Researcher: The target is a bacterial DUF2241 domain-containing protein: MSGETNLGVLLKSMKPVLREGEFVFITTRRSLLEVAPLEPLGLFHEEEGLTLILPREKAEAAGLPYTAVFRMLTLSVHSSLEAVGFLAAITNRLAARGISVNPVSAYFHDHLFVPSARAEESLALLVEFARGDASPG

The starting nanobody, numbered sequentially along its chain, is: EVQLVESGGGLVQPGRSLTLSCAASGSTSDIYSDGWYRQAPGKQRELVAAINDQGISYADSVKGRFTISRDNAKNSIYLQMNSLRPEDTALYYCARHDLGPALKSYWGQGTQVTVSS

Modelled complex:
Amino acid sequence: MSGETNLGVLLKSMKPVLREGEFVFITTRRSLLEVAPLEPLGLFHEEEGLTLILPREKAEAAGLPYTAVFRMLTLSVHSSLEAVGFLAAITNRLAARGISVNPVSAYFHDHLFVPSARAEESLALLVEFARGDASPG
Amino acid sequence: EVQLVESGGGLVQPGRSLTLSCAASGSTSDIYSDGWYRQAPGKQRELVAAINDQGISYADSVKGRFTISRDNAKNSIYLQMNSLRPEDTALYYCARHDLGPALKSYWGQGTQVTVSS
């Protein structure tokens, strides 16, 4: 089944969940096969190297430098990869409060990496947004 | 097949500075990460600073006071520790993490740093 595409349905049903643990983004020139034992949460091939999303503890155990620390919000709704406006609405809401967000649109869900220090605030804002409490009218 | 030997530890007064050195010998792949770790009595070992060809990071407790550096020609890793505090007292280890297929880590024996009045 493809995911939901209706913006209003997505916003009202997104059900954000703040996941346990802290995460970091790192870059490496090692190949996919070489980093497989780290079991990264995510990876992306770039011209500069391979981006890995790792639990903070794994990066530290492997001595991999990182600059920023994030927590992950998973939006429980099954969103379509073809959905229009869903991430834009969410990122605009967080940006209005000065919160940086790094979204990852996966097959079933959107996941949002926000600064660790702003994670609880981000969760509250999205719960509020899903209920229609934010930005009345 | 990498050997790491730390040096430079000792007893110092609070507010003073100390430089730790780590001499590496043996061979790894071309890409590796190096780090300084510390373990205080009764605590788990924690990362202090990490360095590789992509960047440097520090534990929050040492940012602005400690500086990690590496001299590839001498195959040596350094930790400059400024404004030392009693809570920096620990056994300090250097480590080299070879990110090859085996994902192998090499550890030194540790050097004691004691910060006391």
């Amino acid at each position: 089944m493809s995911g939901e595409t209706n913006l209003g349905v997505l916003l009202k049903s997104m059900k954000p969940v703040l996941r346990e643990g802290e995460f970091v983004f790192i870059t490496t020139r090692r190949s996919l096969l070489e980093v497989a034992p780290l079991e990264p949460l995510g990876l992306f091939h770039e011209e500069e190297g391979l981006t890995l999303i790792l639990p903070r503890e794994k990066a530290e155990a492997a001595g991999l430098p990182y600059t920023a620390v994030f927590r992950m919000l998973t939006l429980s709704v099954h969103s379509s990869l073809e959905a229009v406006g869903f991430l834009a609405a969410i990122t605009n809401r967080l940006a209005a409060r000065g919160i940086s967000v790094n979204p990852v649109s996966a097959y079933f869900h959107d996941h949002l990496f926000v600064p660790s220090a702003r994670a609880e605030e981000s969760l509250a804002l999205l719960v509020e947004f899903a209920r229609g409490d934010a930005s009345p009218g | 097949e990498v050997q790491l030997v730390e040096s430079g530890g000792g007893l110092v007064q609070p507010g003073r500075s100390l430089t730790l050195s780590c001499a590496a010998s043996g061979s790894t792949s071309d890409i590796y990460s190096d780090g300084w770790y510390r373990q205080a009595p009764g605590k788990q070992r924690e990362l202090v600073a990490a360095i590789n060809d992509q960047g440097i990071s520090y534990a929050d407790s040492v940012k602005g006071r400690f500086t990690i550096s590496r001299d590839n020609a001498k195959n040596s890793i350094y930790l400059q520790m400024n404004s030392l505090r009693p809570e920096d007292t620990a056994l300090y280890y250097c480590a080299r993490h070879d990110l090859g297929p085996a994902l192998k880590s090499y550890w030194g024996q540790g050097t004691q740093v004691t910060v006391s009045s």

Modeller: All structures and outcomes here are inferred from computed predictions, not measured.

Researcher: The first trial changes the binder's aspartate 30 to serine, in CDR1. What happens?

Modeller: The starting design has no reliable placement on the target, so the aspartate's contacts are unknown. Predicted binding is improved, and this variant becomes the parent sequence. Ser30 makes no consistent target contact, so contacts don't explain the gain.

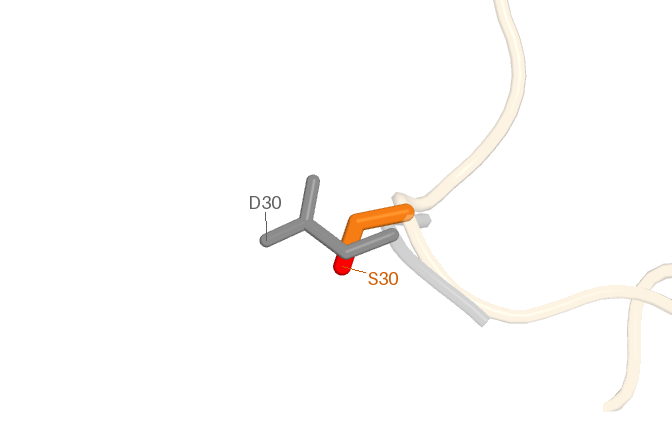
Aspartate 30 to serine, with the old side chain gray and the new one orange; target residues, blue in close-ups, are too distant to appear. Here and below, any dashes link polar atoms that lie close in one sampled model; only those that persist from model to model count as bonds in the text.

Researcher: What about isoleucine 56 to threonine, in CDR2?

Modeller: Ile56 grazes the target's Pro65 and Tyr66. The modelled interaction gets much weaker, and the binder has no dependable position. Such light contact hardly explains this, though the isoleucine may support its own loop.

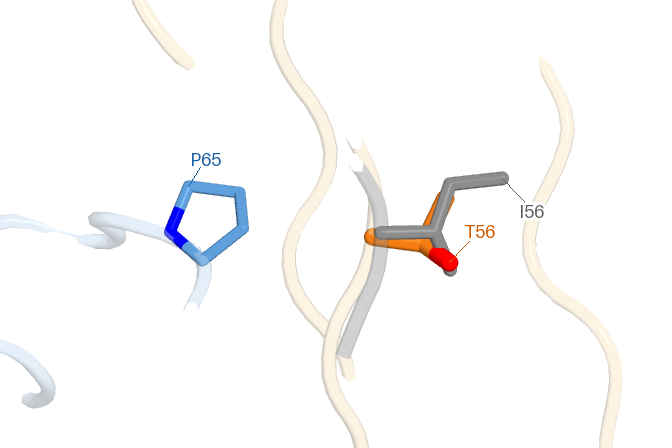
Isoleucine 56 to threonine, beside target Pro65.

Researcher: And aspartate 34 to glycine, in CDR1?

Modeller: Asp34 just reaches the target's Gly63. The substitution is strongly disfavored by the calculation, leaving the complex uncertain. Glycine might loosen the binder's backbone, but the contacts offer little explanation.

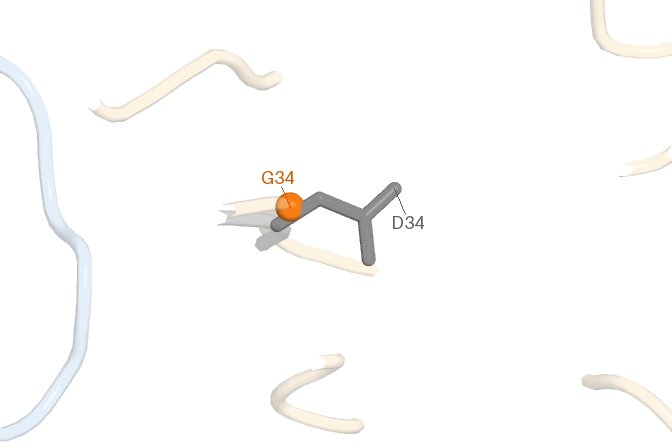
Aspartate 34 to glycine, overlaid on the parent's pose, with no target residue near enough to draw.

Researcher: How does asparagine 52 to isoleucine fare?

Modeller: Asn52, in CDR2, rests against the target's Pro65. Predicted binding is greatly reduced, and no clear arrangement emerges. A branched, nonpolar side chain may fit poorly where the small amide sat.

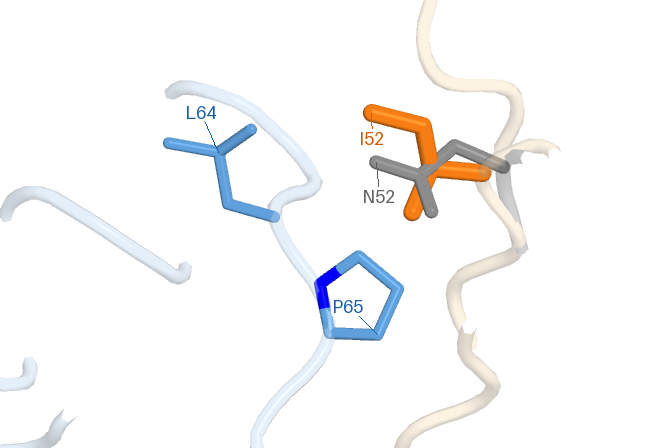
Asparagine 52 to isoleucine, overlaid on the parent's pose near target Leu64 and Pro65.

Researcher: In CDR3, what does histidine 97 to isoleucine do?

Modeller: His97 lies against the target's Ala62. The modelled interaction gets far weaker, with no trustworthy contacts to inspect. Perhaps the site needs the flat, polar ring.

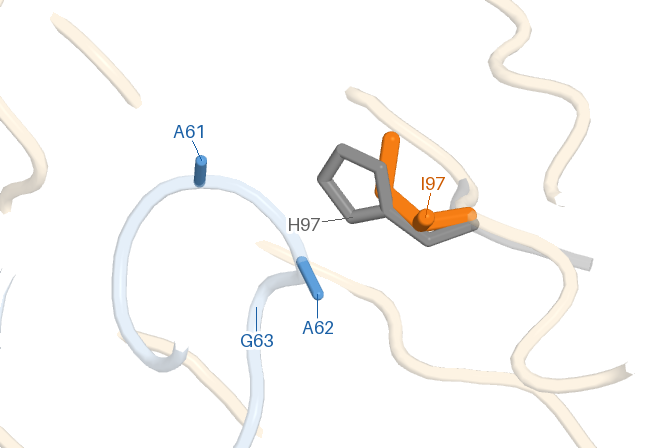
Histidine 97 to isoleucine, overlaid on the parent's pose near target Ala61, Ala62 and Gly63.

Researcher: And serine 33 to threonine, in CDR1?

Modeller: Ser33 sits against the target's Gly63 and hydrogen-bonds to its backbone. The calculation strongly disfavors threonine and cannot place the binder reliably. The hydroxyl is retained, so the added methyl may crowd this close approach.

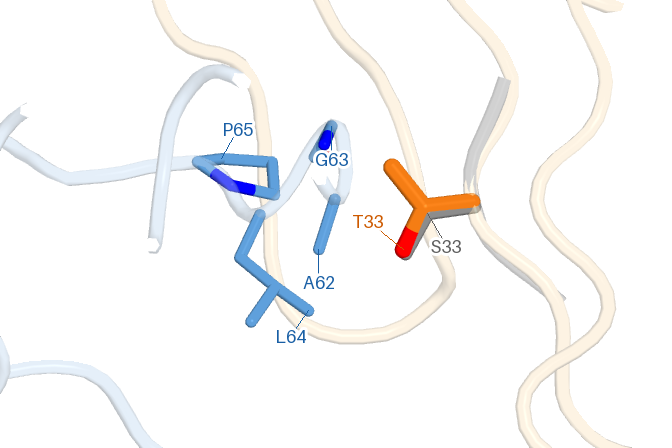
Serine 33 to threonine, overlaid on the parent's pose near target Ala62 through Pro65.

Researcher: What follows from leucine 99 to phenylalanine, in CDR3?

Modeller: Leu99 contacts the target's Arg30 and Leu64, and its backbone hydrogen-bonds to that arginine. Predicted binding is sharply reduced, and the orientation becomes uncertain. A rigid ring may not fit the space leucine occupies.

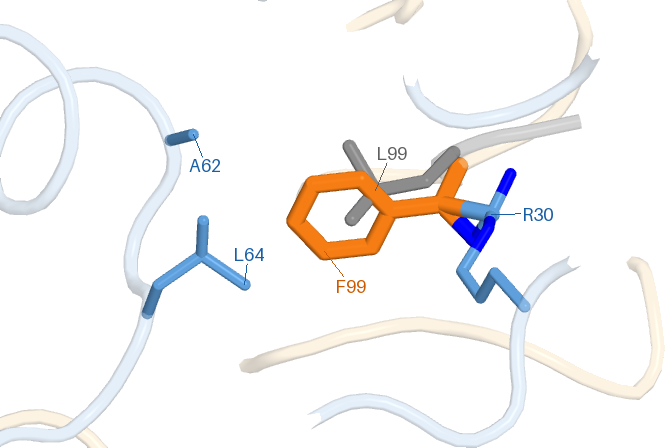
Leucine 99 to phenylalanine, with target Arg30, Ala62 and Leu64.

Researcher: What about glycine 55 to histidine, in CDR2?

Modeller: Gly55 brushes the target's Pro65. Histidine is heavily disfavored by the calculation, and no convincing complex forms. The loop may need a backbone shape that glycine adopts easily, or lack room for a side chain.

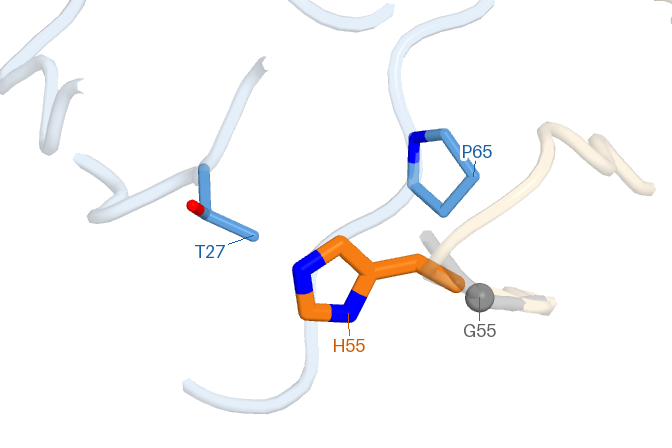
Glycine 55 to histidine, overlaid on the parent's pose near target Thr27 and Pro65.

Researcher: And leucine 99 to glutamate?

Modeller: The parent's leucine touches the target's Arg30 and Leu64. The modelled interaction gets much weaker, without a settled placement. Glutamate could in principle pair with arginine, but this result and phenylalanine's suggest that leucine's shape and nonpolar character both matter.

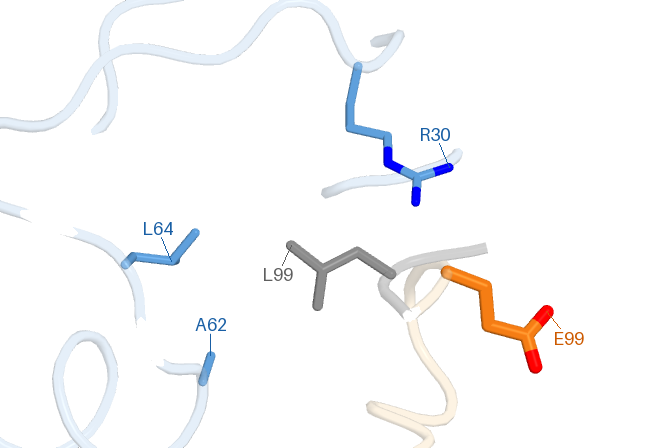
Leucine 99 to glutamate, overlaid on the parent's pose near target Arg30, Ala62 and Leu64.

Researcher: How about glutamine 54 to asparagine, in CDR2?

Modeller: Gln54 leans on the target's Thr27, in a strand. Predicted binding is greatly reduced, leaving the contacts unresolved. The same amide on a chain one carbon shorter may fail to reach the strand.

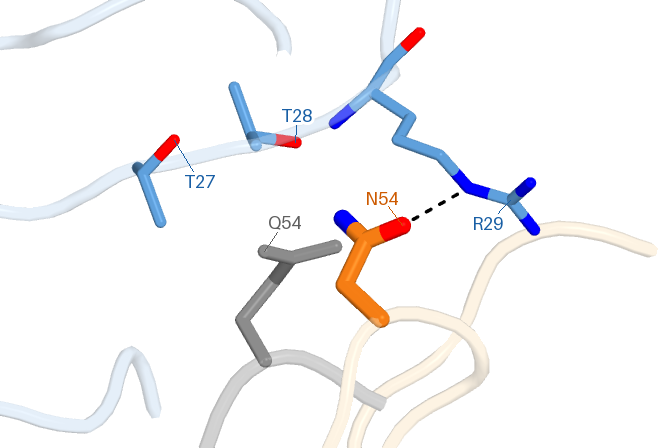
Glutamine 54 to asparagine, with target Thr27, Thr28 and Arg29.

Researcher: What does glycine 100 to phenylalanine do, in CDR3?

Modeller: Gly100 only skims the target's Arg30. The modelled interaction gets stronger, and the substitution joins Ser30 in the parent sequence. Phe100 lies against the target's Leu33 and Glu34, on a helix. Its ring probably covers the leucine and the nonpolar stem of the glutamate, which glycine could not reach.

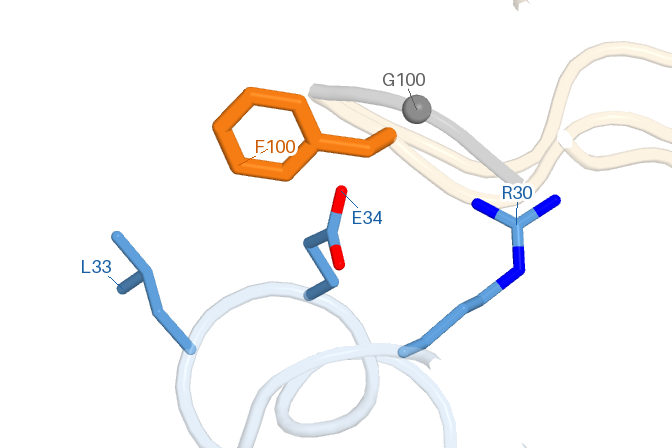
Glycine 100 to phenylalanine, with target Arg30, Leu33 and Glu34.

Researcher: On that parent, what about asparagine 52 to aspartate?

Modeller: Asn52 still meets the target's Pro65. The calculation strongly disfavors the change and yields no reliable complex. Aspartate has nearly the same shape, so the new charge or the lost hydrogen-bond donor is the likely cause.

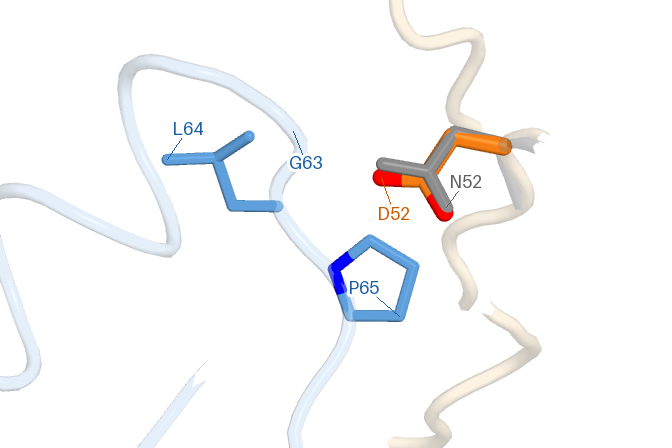
Asparagine 52 to aspartate, overlaid on the parent's pose near target Gly63, Leu64 and Pro65.

Researcher: And histidine 97 to lysine?

Modeller: In this parent, His97 touches the target's Ala62 and hydrogen-bonds to the backbone of its Ala61. Predicted binding is sharply reduced, and the binder's position is unclear. A flexible, charged chain presumably cannot reproduce the ring's geometry.

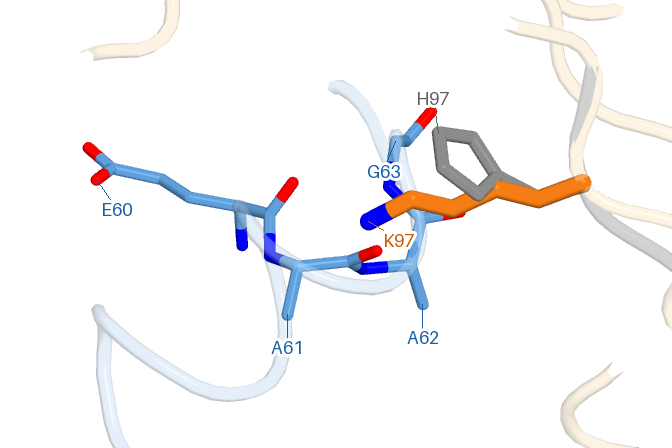
Histidine 97 to lysine, overlaid on the parent's pose near target Glu60 through Gly63.

Researcher: How does asparagine 52 to leucine fare?

Modeller: This also replaces the amide beside the target's Pro65. The modelled interaction gets far weaker, with no well-defined arrangement. Together with isoleucine and aspartate, this suggests that similar size is insufficient and a neutral, polar group is preferred.

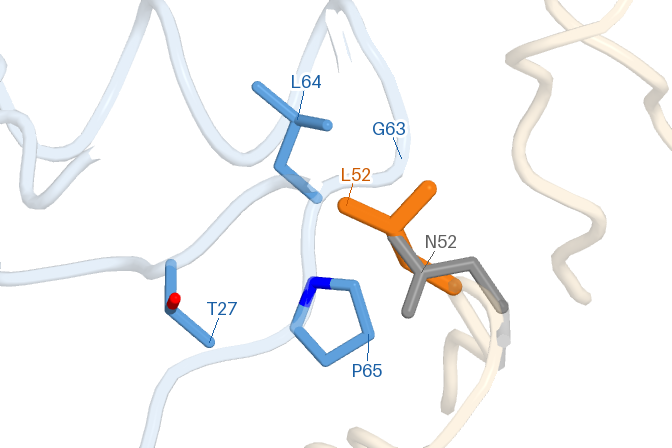
Asparagine 52 to leucine, overlaid on the parent's pose near target Thr27, Gly63, Leu64 and Pro65.

Researcher: What about proline 101 to valine, in CDR3?

Modeller: Pro101 makes glancing contact with the target's Pro37. Valine is strongly disfavored by the calculation, and the placement becomes doubtful. That contact explains little, but proline's constrained backbone may hold CDR3 in shape.

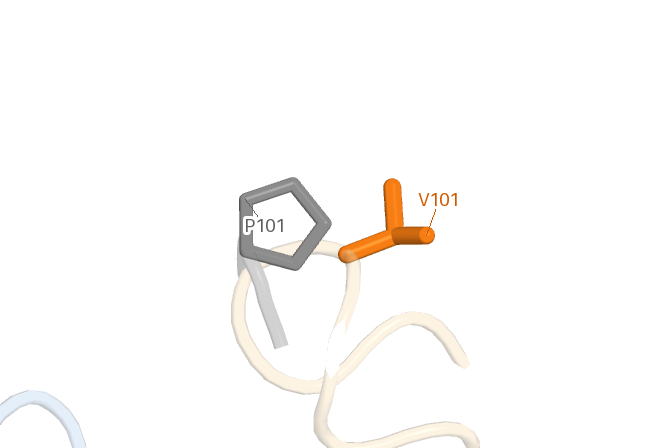
Proline 101 to valine, with no target residue near enough to draw.

Researcher: And isoleucine 31 to phenylalanine, in CDR1?

Modeller: Ile31 rests on the target's Arg30 and hydrogen-bonds to it through its own backbone. Predicted binding is improved, and Phe31 enters the parent sequence. The ring touches the target's Arg30, Glu34 and Val35. The backbone hydrogen bond to that arginine now comes from the binder's Ser30, and the binder's Asp53 gains a salt bridge to it.

In CDR3, Phe100 gains contact with the target's Pro37, while Leu99 loses contact with the target's Arg30 and Leu38. Broader coverage of the helix and better polar pairing around the arginine plausibly outweigh those losses.

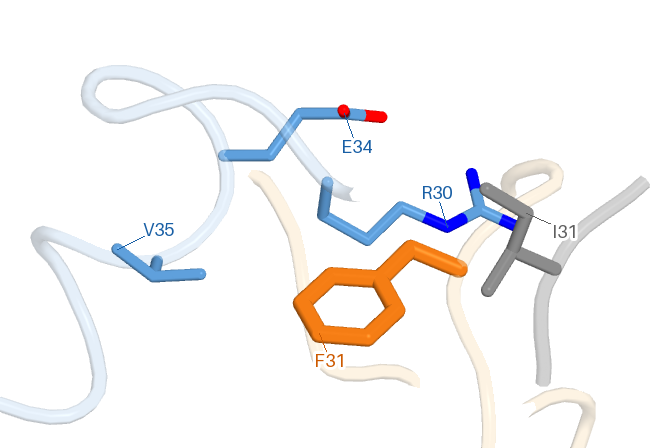
Isoleucine 31 to phenylalanine, with target Arg30, Glu34 and Val35.

Researcher: What happens with histidine 97 to glutamine?

Modeller: His97 still bonds to the target's Ala61 backbone and touches its Ala62. The modelled interaction gets much weaker. Gln97 keeps the Ala62 contact but loses the hydrogen bond, while the binder's Leu99 gains contacts with the target's Ala62 and Leu64. As with isoleucine and lysine, the likely problem is losing a ring that both fits the surface and aims a hydrogen bond.

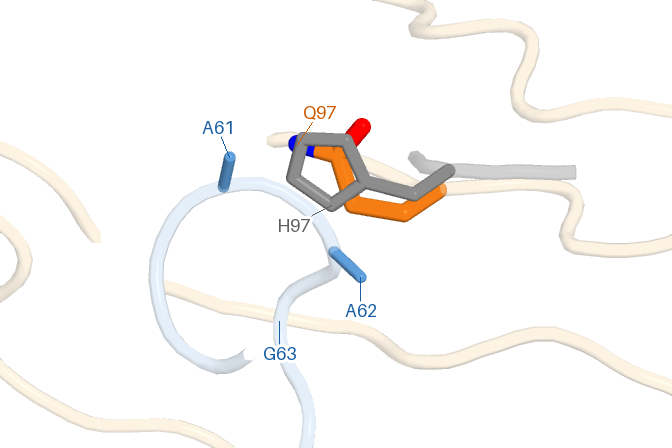
Histidine 97 to glutamine, with target Ala61, Ala62 and Gly63.

Researcher: Which variant ranks highest overall?

Modeller: The one combining aspartate 30 to serine, glycine 100 to phenylalanine and isoleucine 31 to phenylalanine. Its predicted binding is greatly improved over the start, although confidence in the interface is moderate. Its sequence is: EVQLVESGGGLVQPGRSLTLSCAASGSTSSFYSDGWYRQAPGKQRELVAAINDQGISYADSVKGRFTISRDNAKNSIYLQMNSLRPEDTALYYCARHDLFPALKSYWGQGTQVTVSS

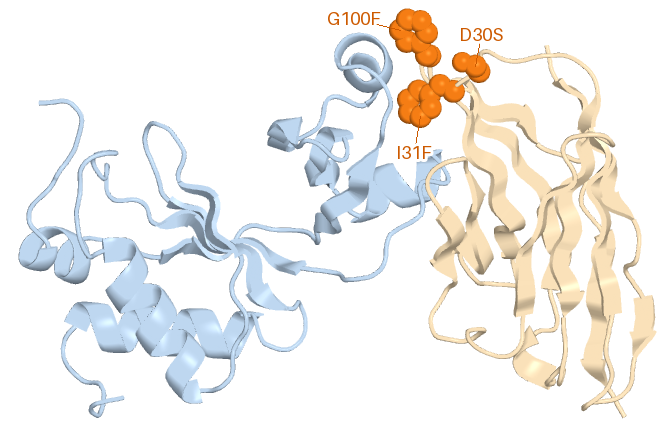
The final complex, with the target pale blue, the binder pale orange and side chains differing from the start as orange spheres.

Researcher: What does this target want from a binder?

Modeller: The predictions favor aromatic rings at binder positions 31 and 100, covering the target's helix from Leu33 to Pro37. They also favor polar partners for the target's Arg30, supplied by the binder's Ser30 and Asp53.

Along the target's stretch from Glu60 to Tyr66, they favor close fit and hydrogen bonds to the backbone. On the binder, that means a small Ser33, the His97 ring and a neutral amide at Asn52. The binder's Tyr37 and Ser57 add hydrogen bonds there, and its Leu47, Ala50 and Leu103 add packing, though no trial tests these five.

The predictions also favor keeping the binder's Gln54, which finally touches the target's Thr28, and its Leu99 over an aromatic or acidic replacement. They argue against treating light contacts as free positions, since the substitutions tried at binder Asp34, Gly55, Ile56 and Pro101 are all strongly disfavored. Even conservative changes call for caution: one extra methyl at binder position 33, or one carbon fewer at 54, greatly reduces predicted binding.